# Designing a minibinder against a Thalassospira DUF3253 protein

The target was a DUF3253 domain-containing protein from the bacterium Thalassospira. Its binding site combined a helical patch with neighboring strands and loops, and both parts carried positively charged side chains.

Target sequence: MPAAPKAGSASGSAKPGVMMFDQKDEDQPTYAILRQRMIDMATQRGVEKTICPSEVAKSFGSYWRGLMPRVHQVADQLCAEGKLTFEKSGVSYGRHRPSGHYRLRVVPEDED

Starting design, a minibinder of 67 residues: SEEEERLNRIEDFYEYTASDADQDGDREKAIKYLKKLIDLLKKNRKVFGDEYLLKYWQNWLRELEAQ

Modelled complex:
């Protein structure tokens, strides 16, 4: 599925006229937007697969490298909340982020 | 630029190929493509100048090779 993010992060692209393009650090997603995007992407991937954390950052465009520390923080929080789990090399690490490269899996919600 | 876009597509391909292979248990393929990723980054520092990410990929490679 999709989601080449049009991310419509709004206004982000270069525009005619004087652009403070390099000064658009404030165009980076808020914590809330980043958090929801991670949930949405993991959910869309489905419980049978995983996402890389870099996929979430890249969905916001070319600033993705600078987003990675925040992506890791969001992943830590979502996993601590039980909404996602960390995986590494196909093995689940639950809410505890393993060292090195990891992937994320959505935790299916069972409703009462 | 056109060249930066091309290099970024190659970076995506190597990164995702390595990550998918690792997830699937194909450690040899993961190592192969992770080495390609790291080489790409080292040879194109003007485009890929982030030392933090380079160290991240290098650490991952060391872990895979130690398995």
């Amino acid at each position: 599925m999709p989601a080449a993010p049009k991310a419509g992060s709004a206004s982000g692209s270069a525009k005619p006229g004087v652009m403070m393009f390099d000064q658009k650090d404030e165009d980076q997603p808020t914590y809330a937007i980043l958090r929801q995007r991670m949930i949405d992407m993991a959910t869309q991937r489905g419980v049978e697969k995983t996402i890389c954390p870099s996929e979430v950052a890249k969905s916001f465009g070319s600033y993705w490298r600078g987003l990675m520390p925040r992506v890791h923080q969001v992943a830590d929080q979502l996993c601590a909340e039980g909404k996602l789990t960390f995986e590494k090399s196909g093995v689940s690490y639950g809410r505890h982020r393993p060292s090195g490269h990891y992937r994320l899996r959505v935790v299916p919600e069972d409703e009462d | 630029s056109e060249e930066e876009e091309r290099l970024n597509r190659i970076e995506d391909f190597y990164e995702y190929t390595a990550s998918d292979a690792d997830q699937d248990g194909d450690r040899e393929k993961a190592i192969k493509y992770l080495k390609k990723l790291i080489d790409l980054l080292k040879k194109n520092r003007k485009v890929f100048g982030d030392e933090y990410l380079l160290k991240y990929w290098q650490n991952w490679l060391r872990e895979l090779e130690a398995q």

At the start, the binder's helix 1 ran from the target's S54, E55 and K58 across to its E87, S89 and R103. Helix 3 reached from the target's W64 and R65 to its G100, H101 and K88.

All structures here were computed, and each effect on binding was a judgment drawn from a prediction model's assessment of the interface, not a measurement. Each mutant was made from, and compared with, the best design so far, called the reference.

1. The replacements Y16F in helix 1 and Y56V in helix 3 together decreased predicted affinity. The binder's Y16 had rested against target E55 and K58, while Y56 had covered target G100 and H101 and hydrogen-bonded to the histidine. The mutant could not be placed reliably on the target. Valine lacks tyrosine's ring and hydroxyl, a plausible cost, though this pair alone could not show which change was responsible.

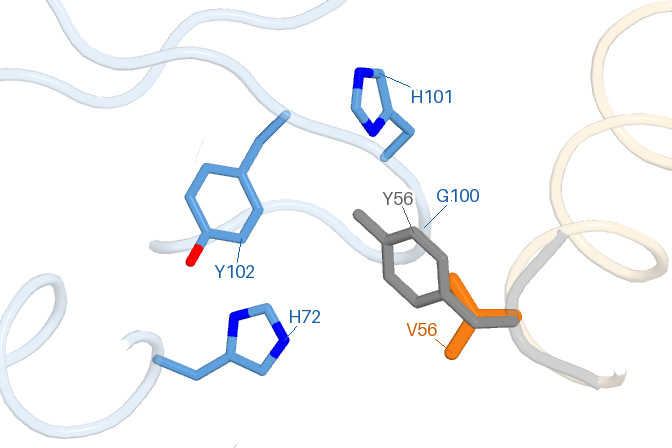
Y56V laid onto the reference pose near target H72, G100, H101 and Y102, with the old side chain gray, the new one orange and target residues blue. Here and below, any dashes link polar atoms that lie close in one sampled model; the text counts only contacts that most of the models share.

2. Y16F on its own gave a large increase in predicted affinity. The ring kept its contacts with target E55 and K58 and now also lay against C52, so it may have settled more snugly in this design. The result also pointed to Y56V as the harmful half of the previous pair. This mutant became the reference.

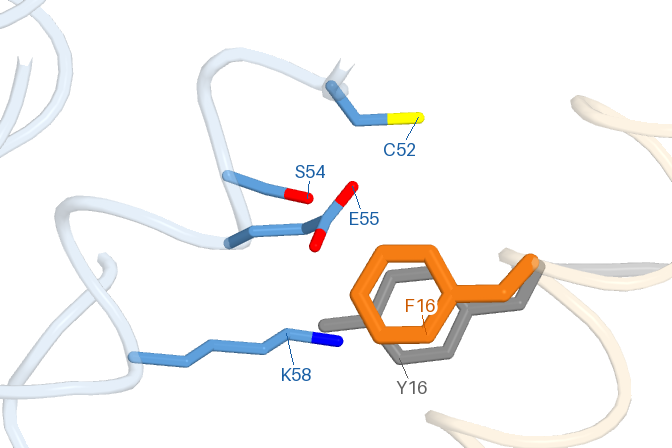
Y16F beside target C52, S54, E55 and K58.

3. With Q23R in helix 1, the design was expected to be a much weaker binder. The glutamine had hydrogen-bonded to target E87 and the backbone of G90 while leaning on R103. No trustworthy pose emerged with arginine, whose extra length and positive charge probably suited this polar niche beside the target's own arginine poorly.

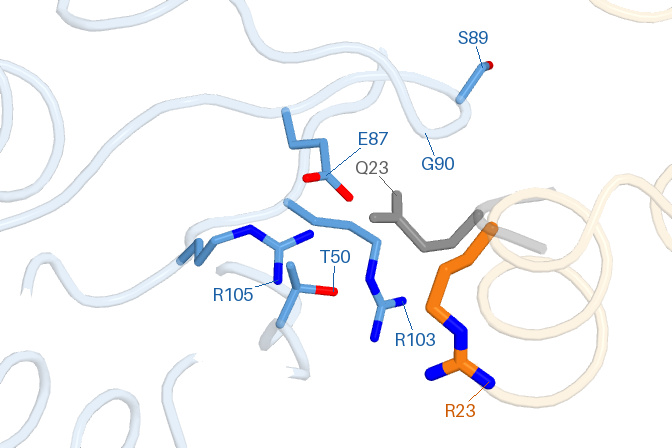
Q23R among target T50, E87, S89, G90, R103 and R105.

4. Pairing L41Y in helix 2 with D50N in the following loop was favored by the calculation. L41 had made no lasting target contact, whereas tyrosine hydrogen-bonded to target R65. N50 lay against that same arginine, which D50 had only grazed. Hydrogen bonds also appeared from binder N8, Y52 and E63 to target R65, H72 and S99, respectively. Both replacements entered the reference, their separate shares unresolved.

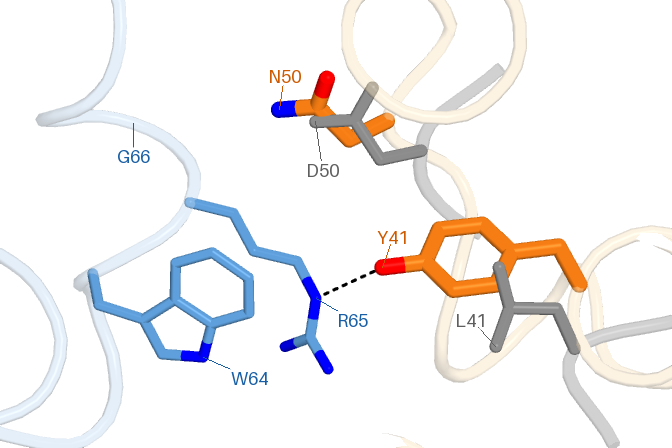
D50N and L41Y near target W64, R65 and G66.

5. Q23H in helix 1, combined with L53K in helix 3, sharply decreased predicted affinity. Q23 had bonded to target E87 and G90, and L53 had nestled against target W64 and R65. The mutant had no dependable bound arrangement. Histidine may have missed glutamine's hydrogen bonds, and lysine may have been repelled by the arginine, but the effects could not be separated.

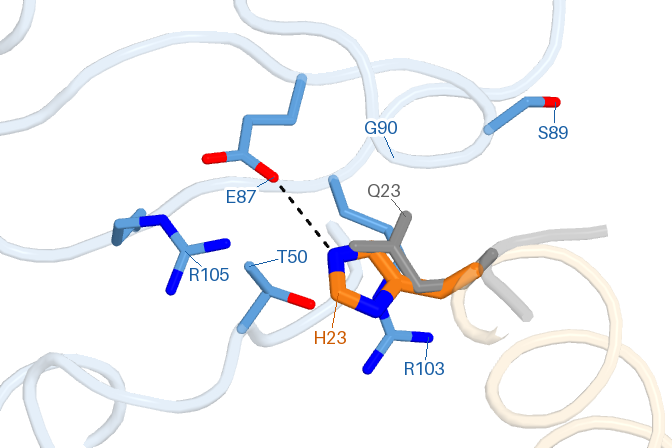
Q23H with target T50, E87, S89, G90, R103 and R105.

6. The helix 1 pair E11A and F16Q was strongly disfavored by the calculation. Alanine gave up the salt bridge from E11 to target K58 and found no stable substitute. Glutamine only brushed target E55, where phenylalanine had covered C52, E55 and K58. A charge pair and a broad packing surface thus disappeared together, and either loss could have mattered.

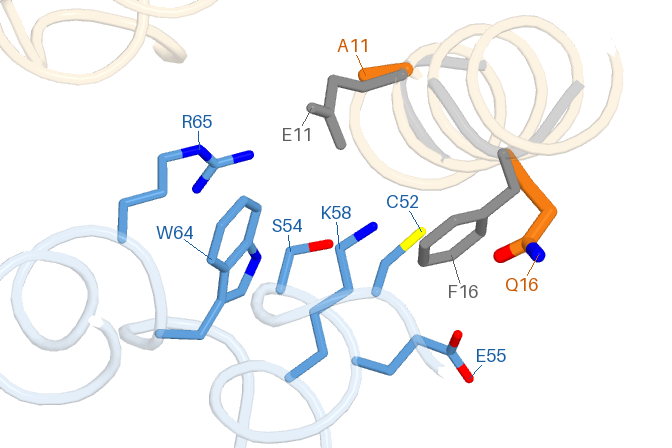
F16Q and E11A near target C52, S54, E55, K58, W64 and R65.

7. V47F, in the loop before helix 3, left predicted affinity essentially unchanged. Valine had no persistent target contact, and phenylalanine merely skimmed target R65. Binder E11 switched its salt bridge from target K58 to R65, binder Y52 and Y56 gained packing against target P69 and H72, and binder Y41 lost its hydrogen bond. Gains and losses may have balanced, and the replacement was not kept.

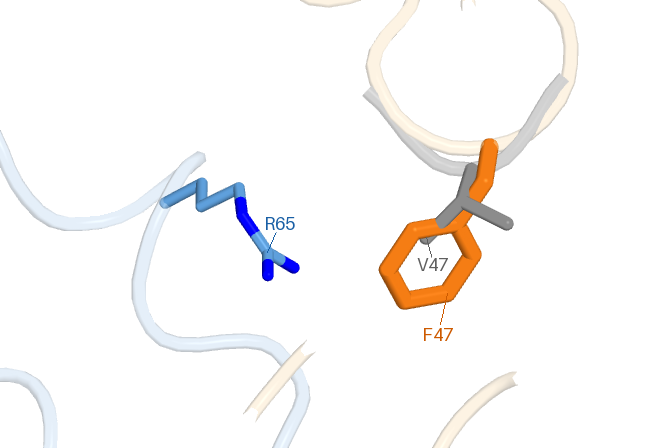
V47F beside target R65, with the old binder laid onto the new pose.

8. Y41L restored the original leucine in helix 2, and predicted affinity decreased. The hydrogen bond to target R65 vanished, with no regular contact in its place. Because binder N50 remained, this mutant showed that the tyrosine itself contributed. Its hydrogen bond may not have been the whole reason, since mutant 7 had lost that bond at no net cost.

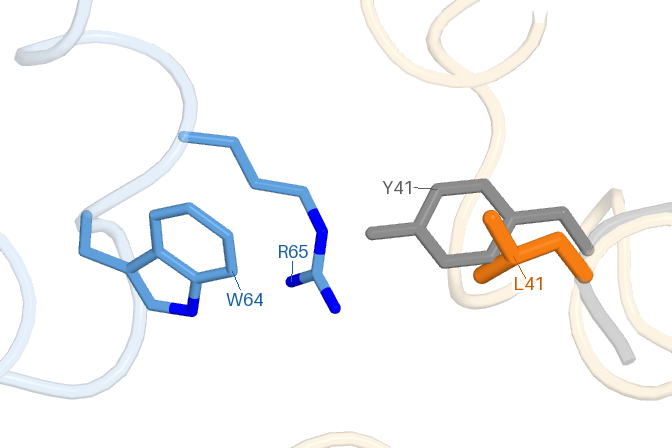
Y41L next to target W64 and R65.

9. Returning to tyrosine in helix 1 with F16Y made little difference to predicted affinity. Like phenylalanine, it lay against target C52, E55 and K58, and it added hydrogen bonds to S54 and K58. Binder E11 moved from target K58 to R65, and binder Y56 met target H72. The advantage of phenylalanine in mutant 2 therefore seemed to depend on the surrounding design. The reference kept F16.

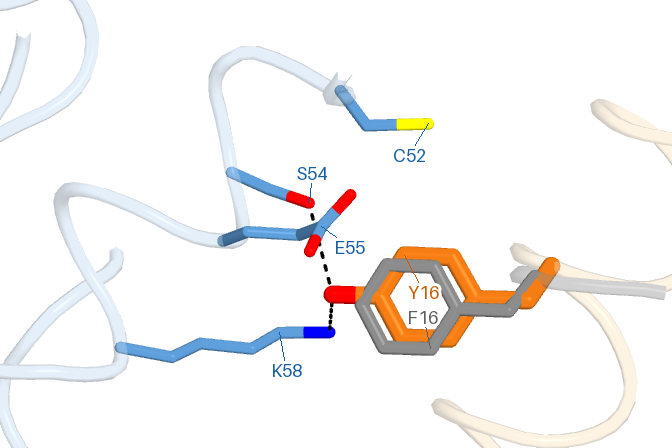
F16Y against target C52, S54, E55 and K58.

10. L53E in helix 3 was expected to give a weaker binder. Glutamate formed a salt bridge with target R65 and touched M1 at the target's N-terminus, but it lost leucine's packing against W64. Binder N8, F48 and N50 also lost their contacts with target R65. The new charge pair apparently could not repay the loss of a hydrophobic contact and the disturbance around it.

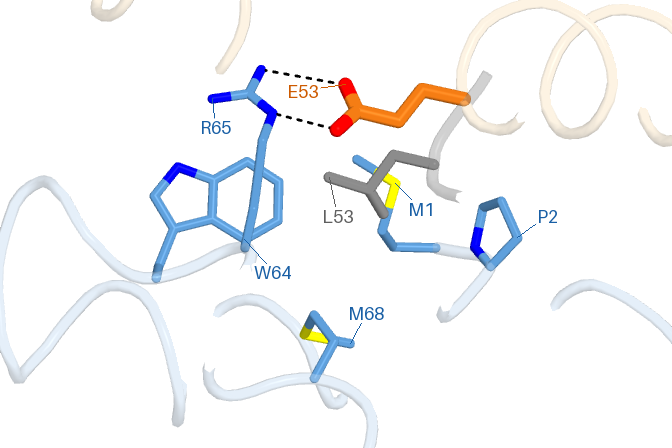
L53E among target M1, P2, W64, R65 and M68.

11. Predicted affinity fell steeply when F16Y was joined by Y52W in helix 3. Position 16 kept its packing partners. Tryptophan, however, gave up the hydrogen bond from Y52 to target H72 and lay against the target's N-terminal M1, A4 and P5, while binder E63 lost its bond to target S99. Since F16Y alone had been neutral, Y52W was the likelier cause.

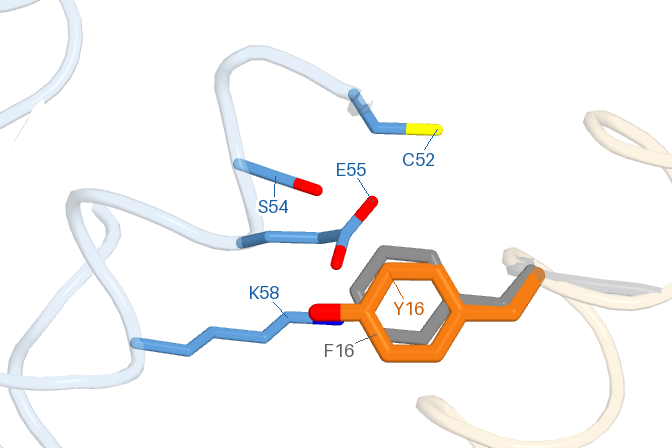
F16Y near target C52, S54, E55 and K58, with the old binder laid onto the new pose.

12. W60H, in helix 3, was heavily disfavored by the calculation. Tryptophan had rested on target H101, and with histidine there the complex could not be modelled with confidence. The smaller, more polar ring probably offered too little surface to this target loop.

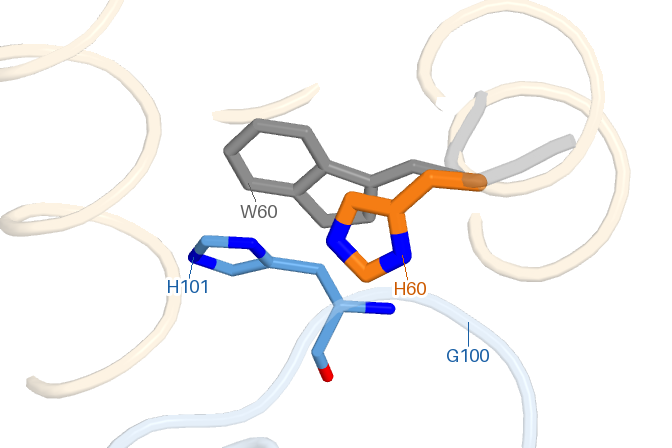
W60H laid onto the reference pose beside target G100 and H101.

13. Combining F16I in helix 1 with L53H in helix 3 lowered predicted affinity. Isoleucine retained contact with target E55 but not C52 or K58, whereas histidine kept leucine's partners, target W64 and R65. Binder N50 and E63 lost contact with target R65 and S99, respectively. The shrunken footprint at position 16 suggested that a ring fit better, although neither replacement was tested alone.

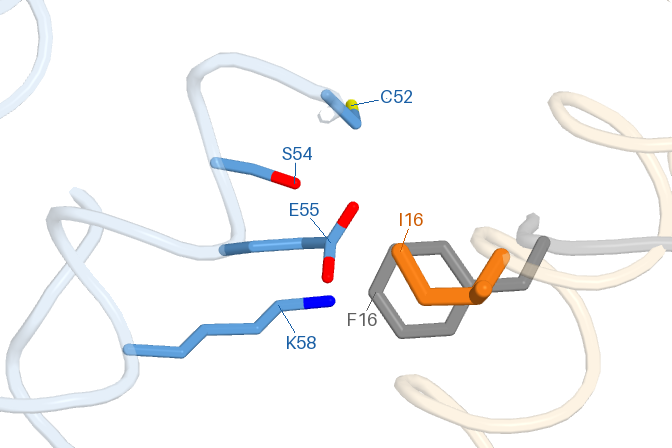
F16I with target C52, S54, E55 and K58.

14. The mutant carrying F16Y and S19R, both in helix 1, was expected to bind far more weakly. The small serine had sat against target H101 and hydrogen-bonded to both H101 and R103. No reliable pose was found for the mutant. With F16Y tolerated alone, the likely problem was a bulky, positive arginine crowded beside target R103.

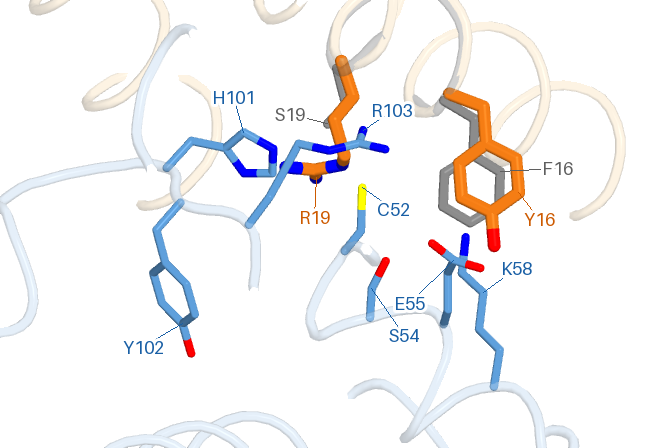
S19R and F16Y laid onto the reference pose near target C52, S54, E55, K58, H101, Y102 and R103.

15. E11K reversed a charge in helix 1 and greatly decreased predicted affinity. Glutamate had formed a salt bridge with target K58 in the reference, and with R65 in some mutants. Lysine would face like charges in either direction, which may explain why this binder's placement became uncertain.

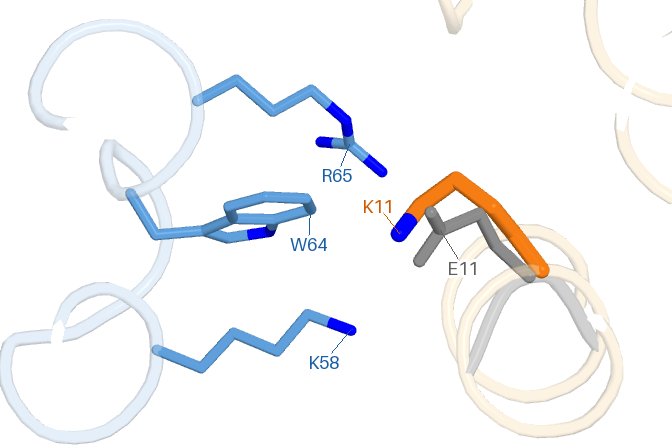
E11K laid onto the reference pose by target K58, W64 and R65.

16. E63D shortened an acidic side chain in helix 3, and the calculation strongly disfavored it. Aspartate preserved the salt bridge to target K88 but lost the hydrogen bond to S99. Among other shifts, binder D22 stopped packing against target S89, and binder E11 traded target K58 for R65. Reach seemed to matter as well as charge, though these modest changes only partly explained so large a drop.

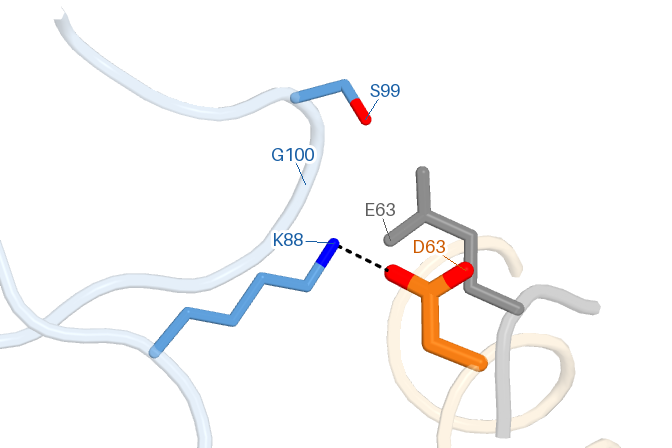
E63D beside target K88, S99 and G100.

17. Together, E11D and E15P in helix 1 produced a large decrease in predicted affinity. Both glutamates had paired with target K58, and E15 had also hydrogen-bonded to target S54. The prediction yielded no convincing complex. Proline removes that side-chain chemistry and tends to disrupt helices, but the shorter reach of aspartate could also have contributed.

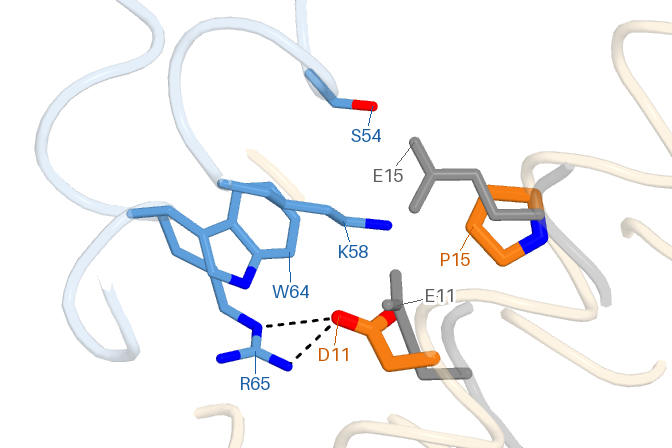
E11D and E15P near target S54, K58, W64 and R65.

18. N8E with E15M, again in helix 1, was expected to make a much weaker binder. E8 turned a hydrogen bond with target R65 into a salt bridge, and binder E11 also paired with that arginine. Methionine lay against target S54 and W64, without glutamate's bonds to S54 and K58. Those lost polar contacts may have outweighed the gains, though neither replacement was isolated.

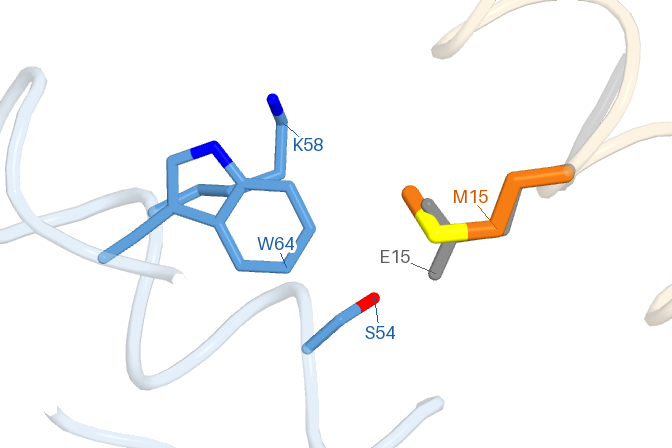
E15M among target S54, K58 and W64.

19. N59K, in helix 3, increased predicted affinity. Asparagine had scarcely reached target G100, whereas lysine lay against it and hydrogen-bonded to S99. Binder E11 shifted from target K58 to R65, and binder N50 lost its packing there. The longer side chain probably helped by spanning the gap to the target loop, and this mutant became the reference.

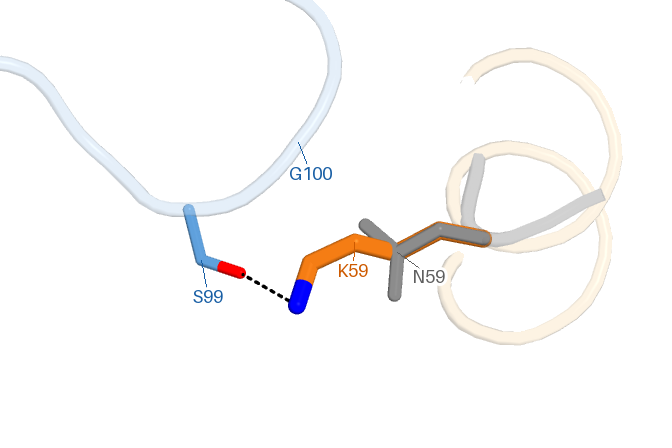
N59K next to target S99 and G100.

The best design overall was mutant 19, which carried Y16F, L41Y, D50N and N59K. It was expected to be a far stronger binder than the starting design, and its interface was predicted with confidence.

Final sequence: SEEEERLNRIEDFYEFTASDADQDGDREKAIKYLKKLIDLYKKNRKVFGNEYLLKYWQKWLRELEAQ

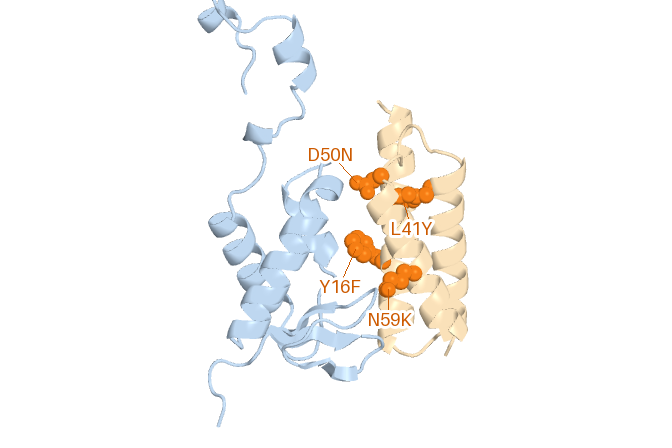
The whole final complex, with the target pale blue, the binder pale orange and the side chains that differ from the start shown as orange spheres.

Against this target, the predictions favored an acidic, polar face on the binder's helix 1. E11, D12, E15 and D20 met the target's R65, K58 and R103, while a small S19 and a neutral Q23 supplied hydrogen bonds around target H101, R103 and E87. Position 16 did best with an aromatic ring across target C52, E55 and K58. Phenylalanine was much preferred in the starting design, though tyrosine matched it later.

On helix 3, the calculation favored hydrophobic L53 against target W64 and R65, Y52 at target H72, and the large rings of Y56 and W60 on target H101. Long polar side chains, K59 and E63, reached target S99, with E63 also pairing with target K88. Tyrosine at binder position 41 helped too, although its bond to target R65 was not among the final design's contacts.

The predictions argued against positive charge at binder positions 11 and 23, and probably 19, even though lysine was welcome at 59. They also disfavored a smaller ring at 60, a shorter acid at 63 and an acid at 53. Paired replacements suggested avoiding valine at 56, tryptophan at 52 and the loss of glutamate at 15. An added salt bridge was no guarantee of higher predicted affinity when it came at the expense of existing packing or hydrogen bonds.